A protein surface that mixes charged side chains with greasy ones sets a binder an awkward problem. Burying the greasy parts pays, but any charge or backbone group that loses its water needs a new partner. The site in question here, on a STAS/SEC14 domain-containing protein from a Cytophagales bacterium, spread that mixture across helices, a strand and neighboring loops. All the structures and binding effects that follow were predicted by computer, and none was measured in a laboratory.

The target sequence: MVQTSEVLFENRSITLAWDHKGQFLHVEWKGFANNEGYREILLKQIELTREKRARRILYDLRNMGVVSRDNQAYTNEEYFPAVSRAGNKVAAIVVPENVFGEMSVSAIMGARNEALFQAQIFDDPGPAKAWLEKT

The starting binder, a nanobody: QVQLQESGGGLEQPGGSLRLSCATSGVIANIKIIGWYRQAPGKQRELVATFGVKGKPYYADFVEGRFTISRDNAKNTVYLQMNGLRPEDTAVYYCHAFLRRKSTRRFSEYWGQGTQVTVSS

Residues are numbered sequentially along each chain, without an antibody numbering scheme. In the starting model, the binder's CDR3 loop paired its backbone with the target's Ile121 and Asp123. Framework and CDR2 residues covered the helical stretch from the target's Val99 to Glu114. Each variant carried one substitution and was compared with its parent, the best design up to that point.

The predicted change in binding for p.Ile31Leu, in CDR1, was essentially nil. Neither isoleucine nor leucine kept up a contact with the target, so moving a methyl branch had little to act on. Elsewhere, the binder's Tyr37 lost touch with the target's Ala107, and its Phe98 with the target's Ser106, at no evident cost. The starting design remained the parent.

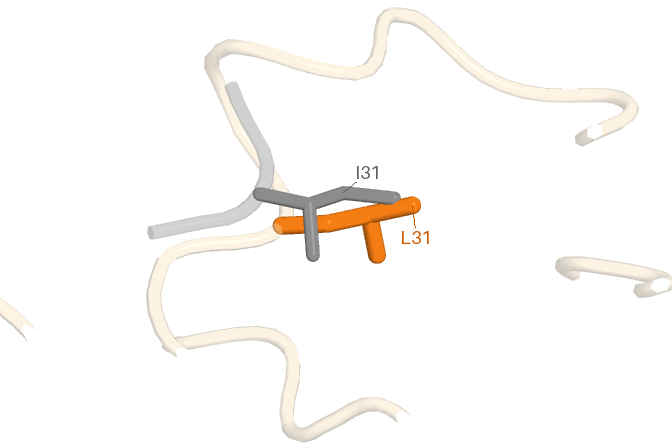
The p.Ile31Leu site, with no target residue near enough to draw; in all close-ups the old side chain is gray, the new one orange and target residues blue. Only one of the repeated predictions is pictured each time, with dashes for its possible hydrogen bonds; the text counts only contacts that most of the models share.

Under p.Val53Tyr, in CDR2, the modelled interface became neither stronger nor weaker. Valine lay against the target's Glu102 and hydrogen-bonded to it through its own backbone. Tyrosine did the same and added a hydrogen bond to the target's Asp123. However, the salt bridge from the binder's Arg45 to the target's Glu114 disappeared, as did the contact between the binder's Phe98 and the target's Ser106. Gain and loss may have cancelled, and valine stayed.

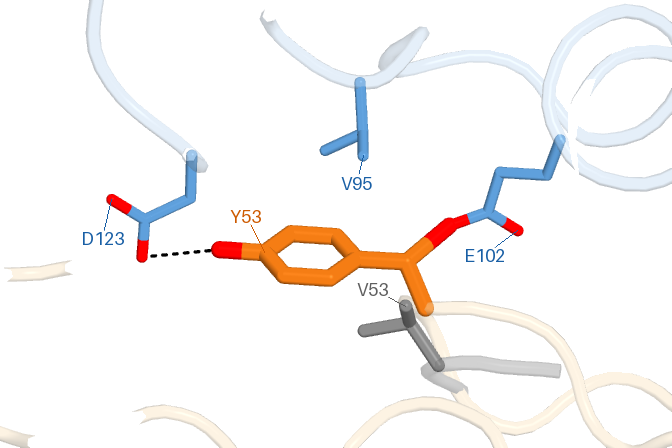
Substitution p.Val53Tyr with the target's Val95, Glu102 and Asp123.

What p.Phe107Val did, basically, was leave predicted binding as it was. This CDR3 phenylalanine touched the target's Val95, Ile121, Phe122 and Asp123, while its backbone hydrogen-bonded to Gln120 and to the main chain of Ile121. Valine kept the main-chain pairing and the contacts with Ile121 and Phe122, but gave up the rest. The binder also lost the hydrogen bond from Val53 to the target's Glu102, and the contact of Arg106 with the target's Trp131. Valine is hydrophobic and favors extended backbones, which may explain how it managed with less. It was not carried forward.

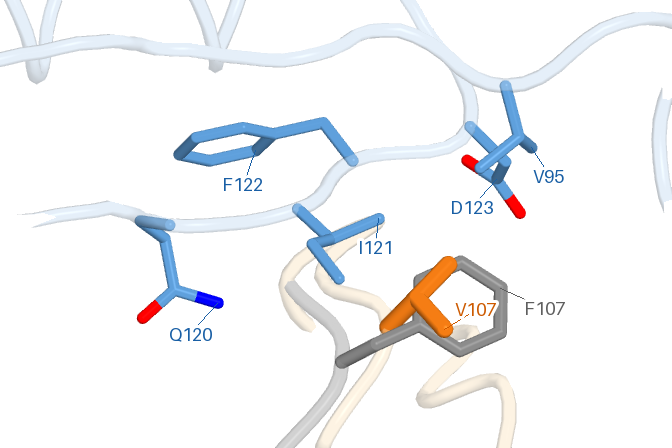
Substitution p.Phe107Val with the target's Val95 and Gln120 through Asp123.

When p.Arg105Tyr was introduced into CDR3, the prediction was looser binding. Arginine had formed a salt bridge and a main-chain hydrogen bond with the target's Asp123, and had rested against Asp124 and Pro127. The tyrosine variant could not be placed reliably on the target, so its contacts are unknown. Its long, rigid, neutral side chain may have been a poor fit for this acidic loop. The parent kept its arginine.

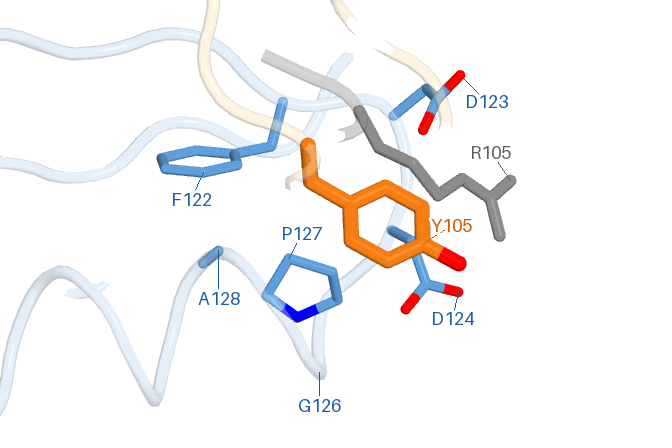
Substitution p.Arg105Tyr, overlaid on the parent's pose, with target residues including Asp123, Asp124 and Pro127.

Compared with the parent, the binder carrying p.Arg105Lys showed no real change in computed affinity. Lysine preserved the main-chain hydrogen bond to the target's Asp123 and the contacts with Asp124 and Pro127, while the salt bridge moved from Asp123 to Asp124. One flexible cation apparently served as well as another beside these adjacent carboxylates, and the parent was unchanged.

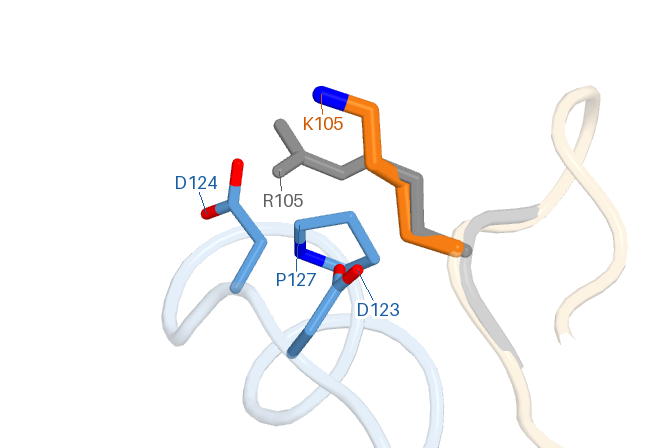
Substitution p.Arg105Lys with the target's Asp123, Asp124 and Pro127.

For p.Phe107Met, the predicted change in binding was a decrease, and the substitution was dropped. The model no longer settled on a dependable arrangement, leaving nothing to compare with phenylalanine's fit along the target's Ile121 and Phe122. Since the smaller valine had been tolerated, lost bulk alone was an unlikely cause. Methionine is hydrophobic too, but its flexible, unbranched chain may have given the backbone pairing less support.

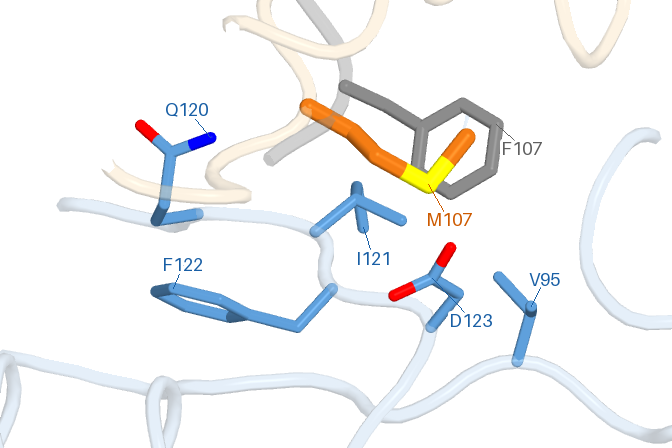
Substitution p.Phe107Met with the target's Val95, Ile121, Phe122 and their neighbors.

With p.Phe107Tyr, the interface was expected to be about as strong as before. Tyrosine retained the backbone hydrogen bonds to the target's Gln120 and Ile121, and still lay against Ile121, Phe122 and Asp123. The Val95 contact was lost, and the added hydroxyl found no steady partner. The ring seemed to do much the same job either way, so phenylalanine stayed.

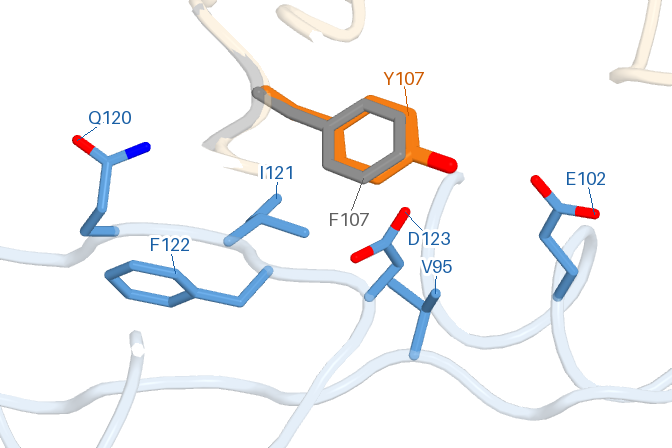
Substitution p.Phe107Tyr with the target's Val95, Glu102 and Gln120 through Asp123.

The effect of p.Arg106Trp, also in CDR3, was to reduce predicted binding. Arginine had made no salt bridge here, instead lying against the target's Gln120, Phe122 and Trp131. Those aromatic neighbors might seem to invite another ring, but the tryptophan variant gave no trustworthy complex. Arginine can bend along such a surface while keeping its tip in water, which a bulky indole probably could not match. Arginine was retained.

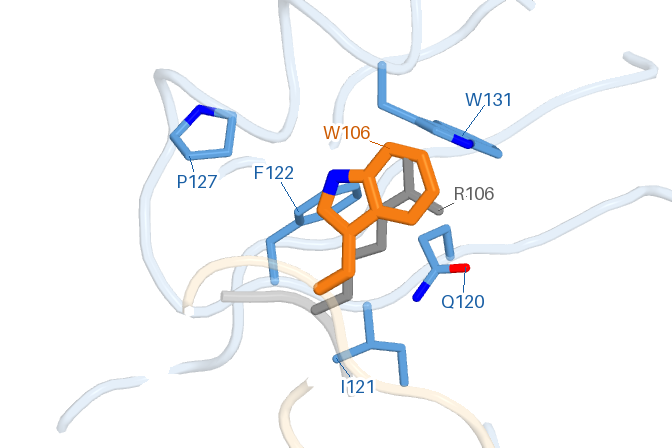
Substitution p.Arg106Trp with target residues including Gln120, Phe122 and Trp131.

Introducing p.Arg105His led to tighter binding in the model, and this variant became the parent. Histidine kept the main-chain bond to the target's Asp123 and the contacts with Asp123, Asp124 and Pro127. An ordinary hydrogen bond to Asp123 replaced the salt bridge, so a full ion pair was evidently not required. A compact polar ring may have engaged the carboxylate with less flexibility to surrender than arginine or lysine, and without tyrosine's length.

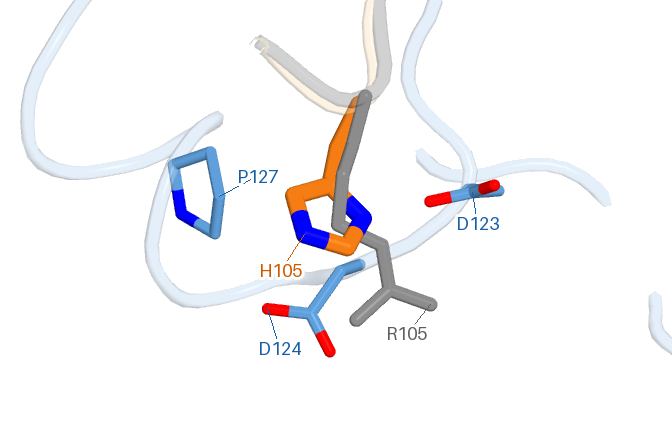
Substitution p.Arg105His with the target's Asp123, Asp124 and Pro127.

Relative to this new parent, p.Phe107Asn brought a large loss of predicted affinity and was discarded. No credible binding geometry emerged. The substitution put a small amide where phenylalanine had covered the target's Val95, Ile121 and Phe122. An amide is costly to pull out of water, and those hydrophobic side chains would offer it little in return.

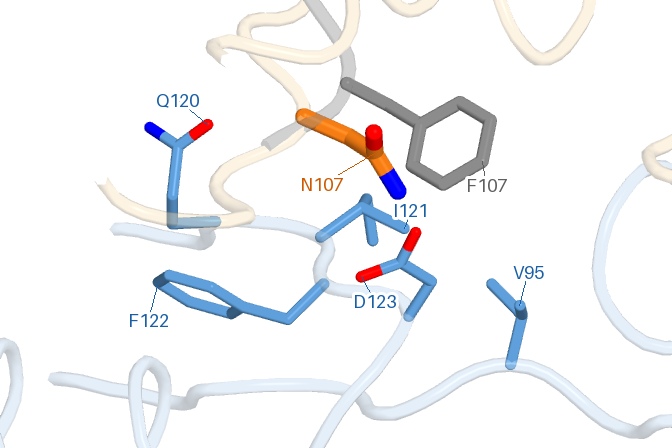
Substitution p.Phe107Asn with the target's Val95, Ile121, Phe122 and their neighbors.

The computed change in binding for p.Ile33Leu, in CDR1, was negligible. Both isomers leaned against the target's Glu102, and neither could offer its carboxylate a polar partner. With the same size, chemistry and contact, there was little to choose between them, and isoleucine remained.

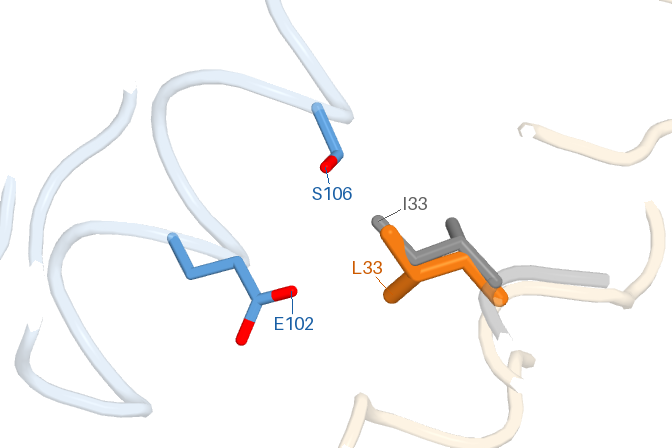
Substitution p.Ile33Leu with the target's Glu102 and Ser106.

Under p.Phe107Ser, the predicted interface became much weaker, and the parent stood. As with asparagine, the binder's position on the target was too uncertain to read contacts from. Serine could in principle make the same backbone bonds as phenylalanine, but it would leave the target's Val95, Ile121 and Phe122 largely uncovered. The result suggested that the pairing needed a substantial nonpolar side chain beside it.

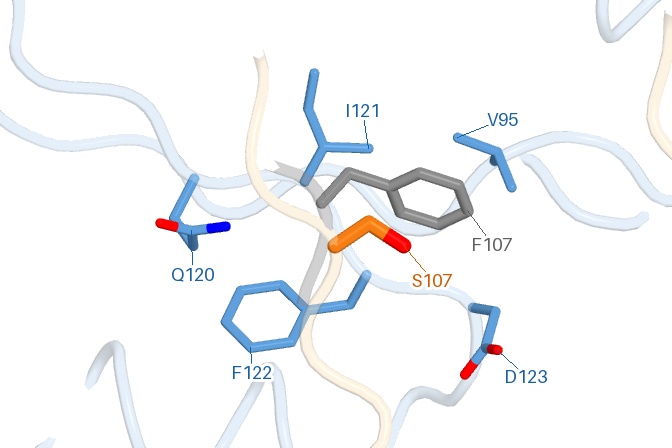
Substitution p.Phe107Ser with the target's Val95 and Gln120 through Asp123.

In CDR3, p.Glu109Leu left modelled binding essentially where it had been. Glutamate had formed a salt bridge with the target's Arg112 while sitting near the like charge of Glu114. Leucine removed both attraction and repulsion, and touched the target's Met109 and Ile121 instead. Other contacts shifted too: the binder's Lys32 gained a salt bridge to the target's Glu102, for example, while its Arg45 lost a hydrogen bond to the target's Gly110 backbone. The exchange appeared to be even, and glutamate was kept.

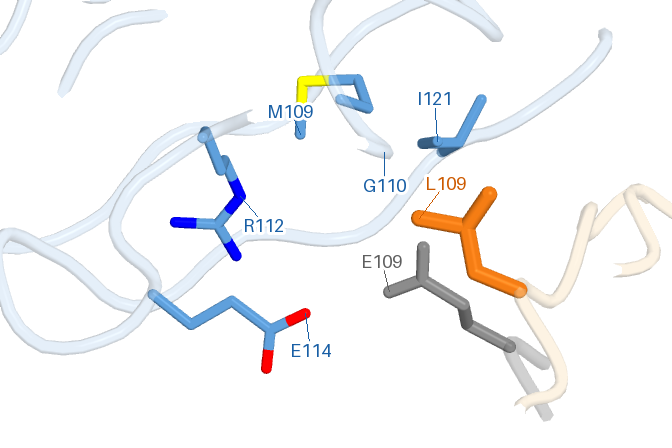
Substitution p.Glu109Leu with the target's Met109, Gly110, Arg112, Glu114 and Ile121.

When p.Arg100Phe went into CDR3, tighter binding was predicted, and it joined His105 in the parent. Arginine had both touched the target's Asp123 and formed a salt bridge with it. Phenylalanine kept only the touch, so the contacts did not explain the gain. Possibly the salt bridge had scarcely repaid the cost of desolvation, with the binder's His105 already hydrogen-bonding to that aspartate.

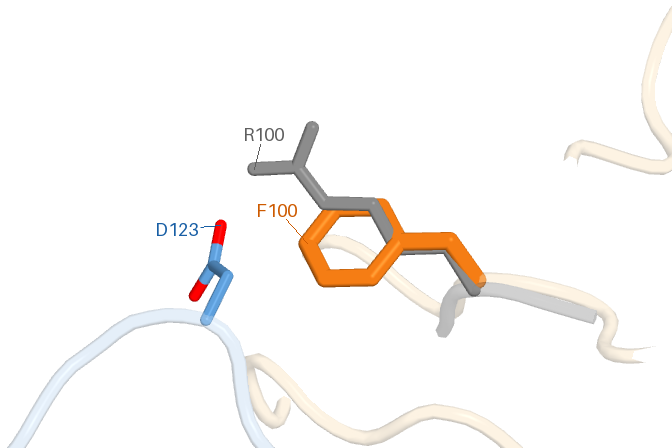
Substitution p.Arg100Phe with the target's Asp123.

Against that parent, the binder carrying p.Phe98Leu showed a gain in predicted affinity and took its place. At this CDR3 position, phenylalanine and leucine each contacted only the target's Ile121, so the contacts again gave no clear reason. The smaller aliphatic side chain may simply have nestled against the isoleucine with less crowding.

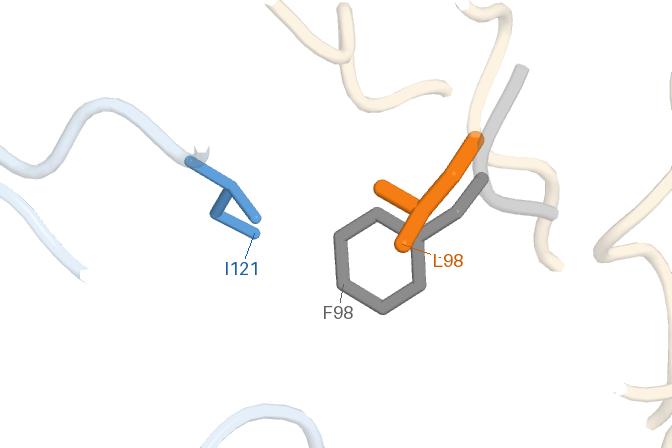
Substitution p.Phe98Leu with the target's Ile121.

For p.Lys102Arg, the prediction was no appreciable change in binding. This CDR3 position made no lasting contact with the target as either lysine or arginine, and the positive charge was conserved. Lysine stayed.

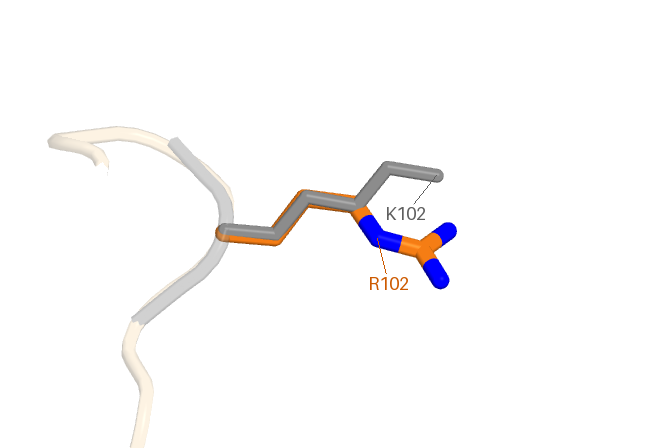
The p.Lys102Arg site, with no target residue close enough to be drawn.

The best design overall combined p.Arg105His, p.Arg100Phe and p.Phe98Leu, and was predicted to bind far better than the starting nanobody.

Its sequence: QVQLQESGGGLEQPGGSLRLSCATSGVIANIKIIGWYRQAPGKQRELVATFGVKGKPYYADFVEGRFTISRDNAKNTVYLQMNGLRPEDTAVYYCHALLFRKSTHRFSEYWGQGTQVTVSS

Its interface was modelled with confidence. It also included a salt bridge from the binder's Asp61 to the target's Arg69 and a hydrogen bond from the binder's Tyr58 to the target's Glu102. Both were absent at the start, and neither could be credited to a particular substitution.

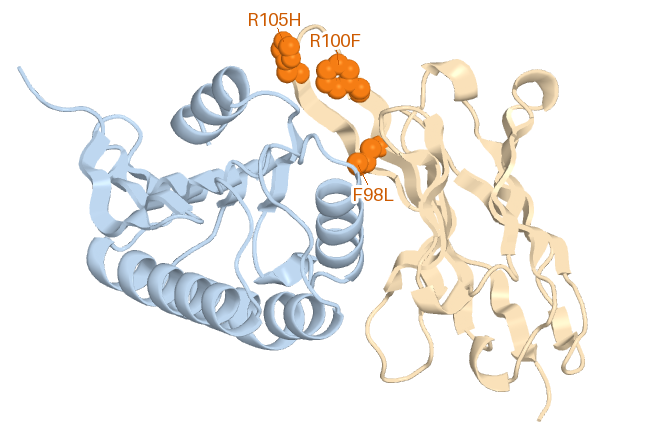
The whole final complex, with the target pale blue, the binder pale orange and the side chains that differ from the start as orange spheres.

For this target, the predictions favored a CDR3 that paired its backbone with Ile121 and Asp123 and backed that pairing with well-fitted side chains. Binder position 107 needed a ring or a branched hydrophobe: phenylalanine, tyrosine and valine all served, whereas methionine fared worse and asparagine and serine far worse. At binder position 105, facing the acidic loop, histidine was preferred, arginine and lysine were acceptable, and tyrosine was one to avoid. Binder position 106 favored arginine over tryptophan against the target's Phe122 and Trp131. Leucine at binder position 98 and phenylalanine at 100 completed the preferred set.

On the helical side, the binder's Tyr37, Gln44, Arg45, Leu47, Tyr58 and Trp111 made contacts at both start and finish, though none was tested by substitution. The changes tried at binder positions 31, 33, 53, 102 and 109 made little difference. More salt bridges or larger rings were no sure route to better predicted binding, which instead seemed to favor a close fit along the target's Gln120 to Asp124.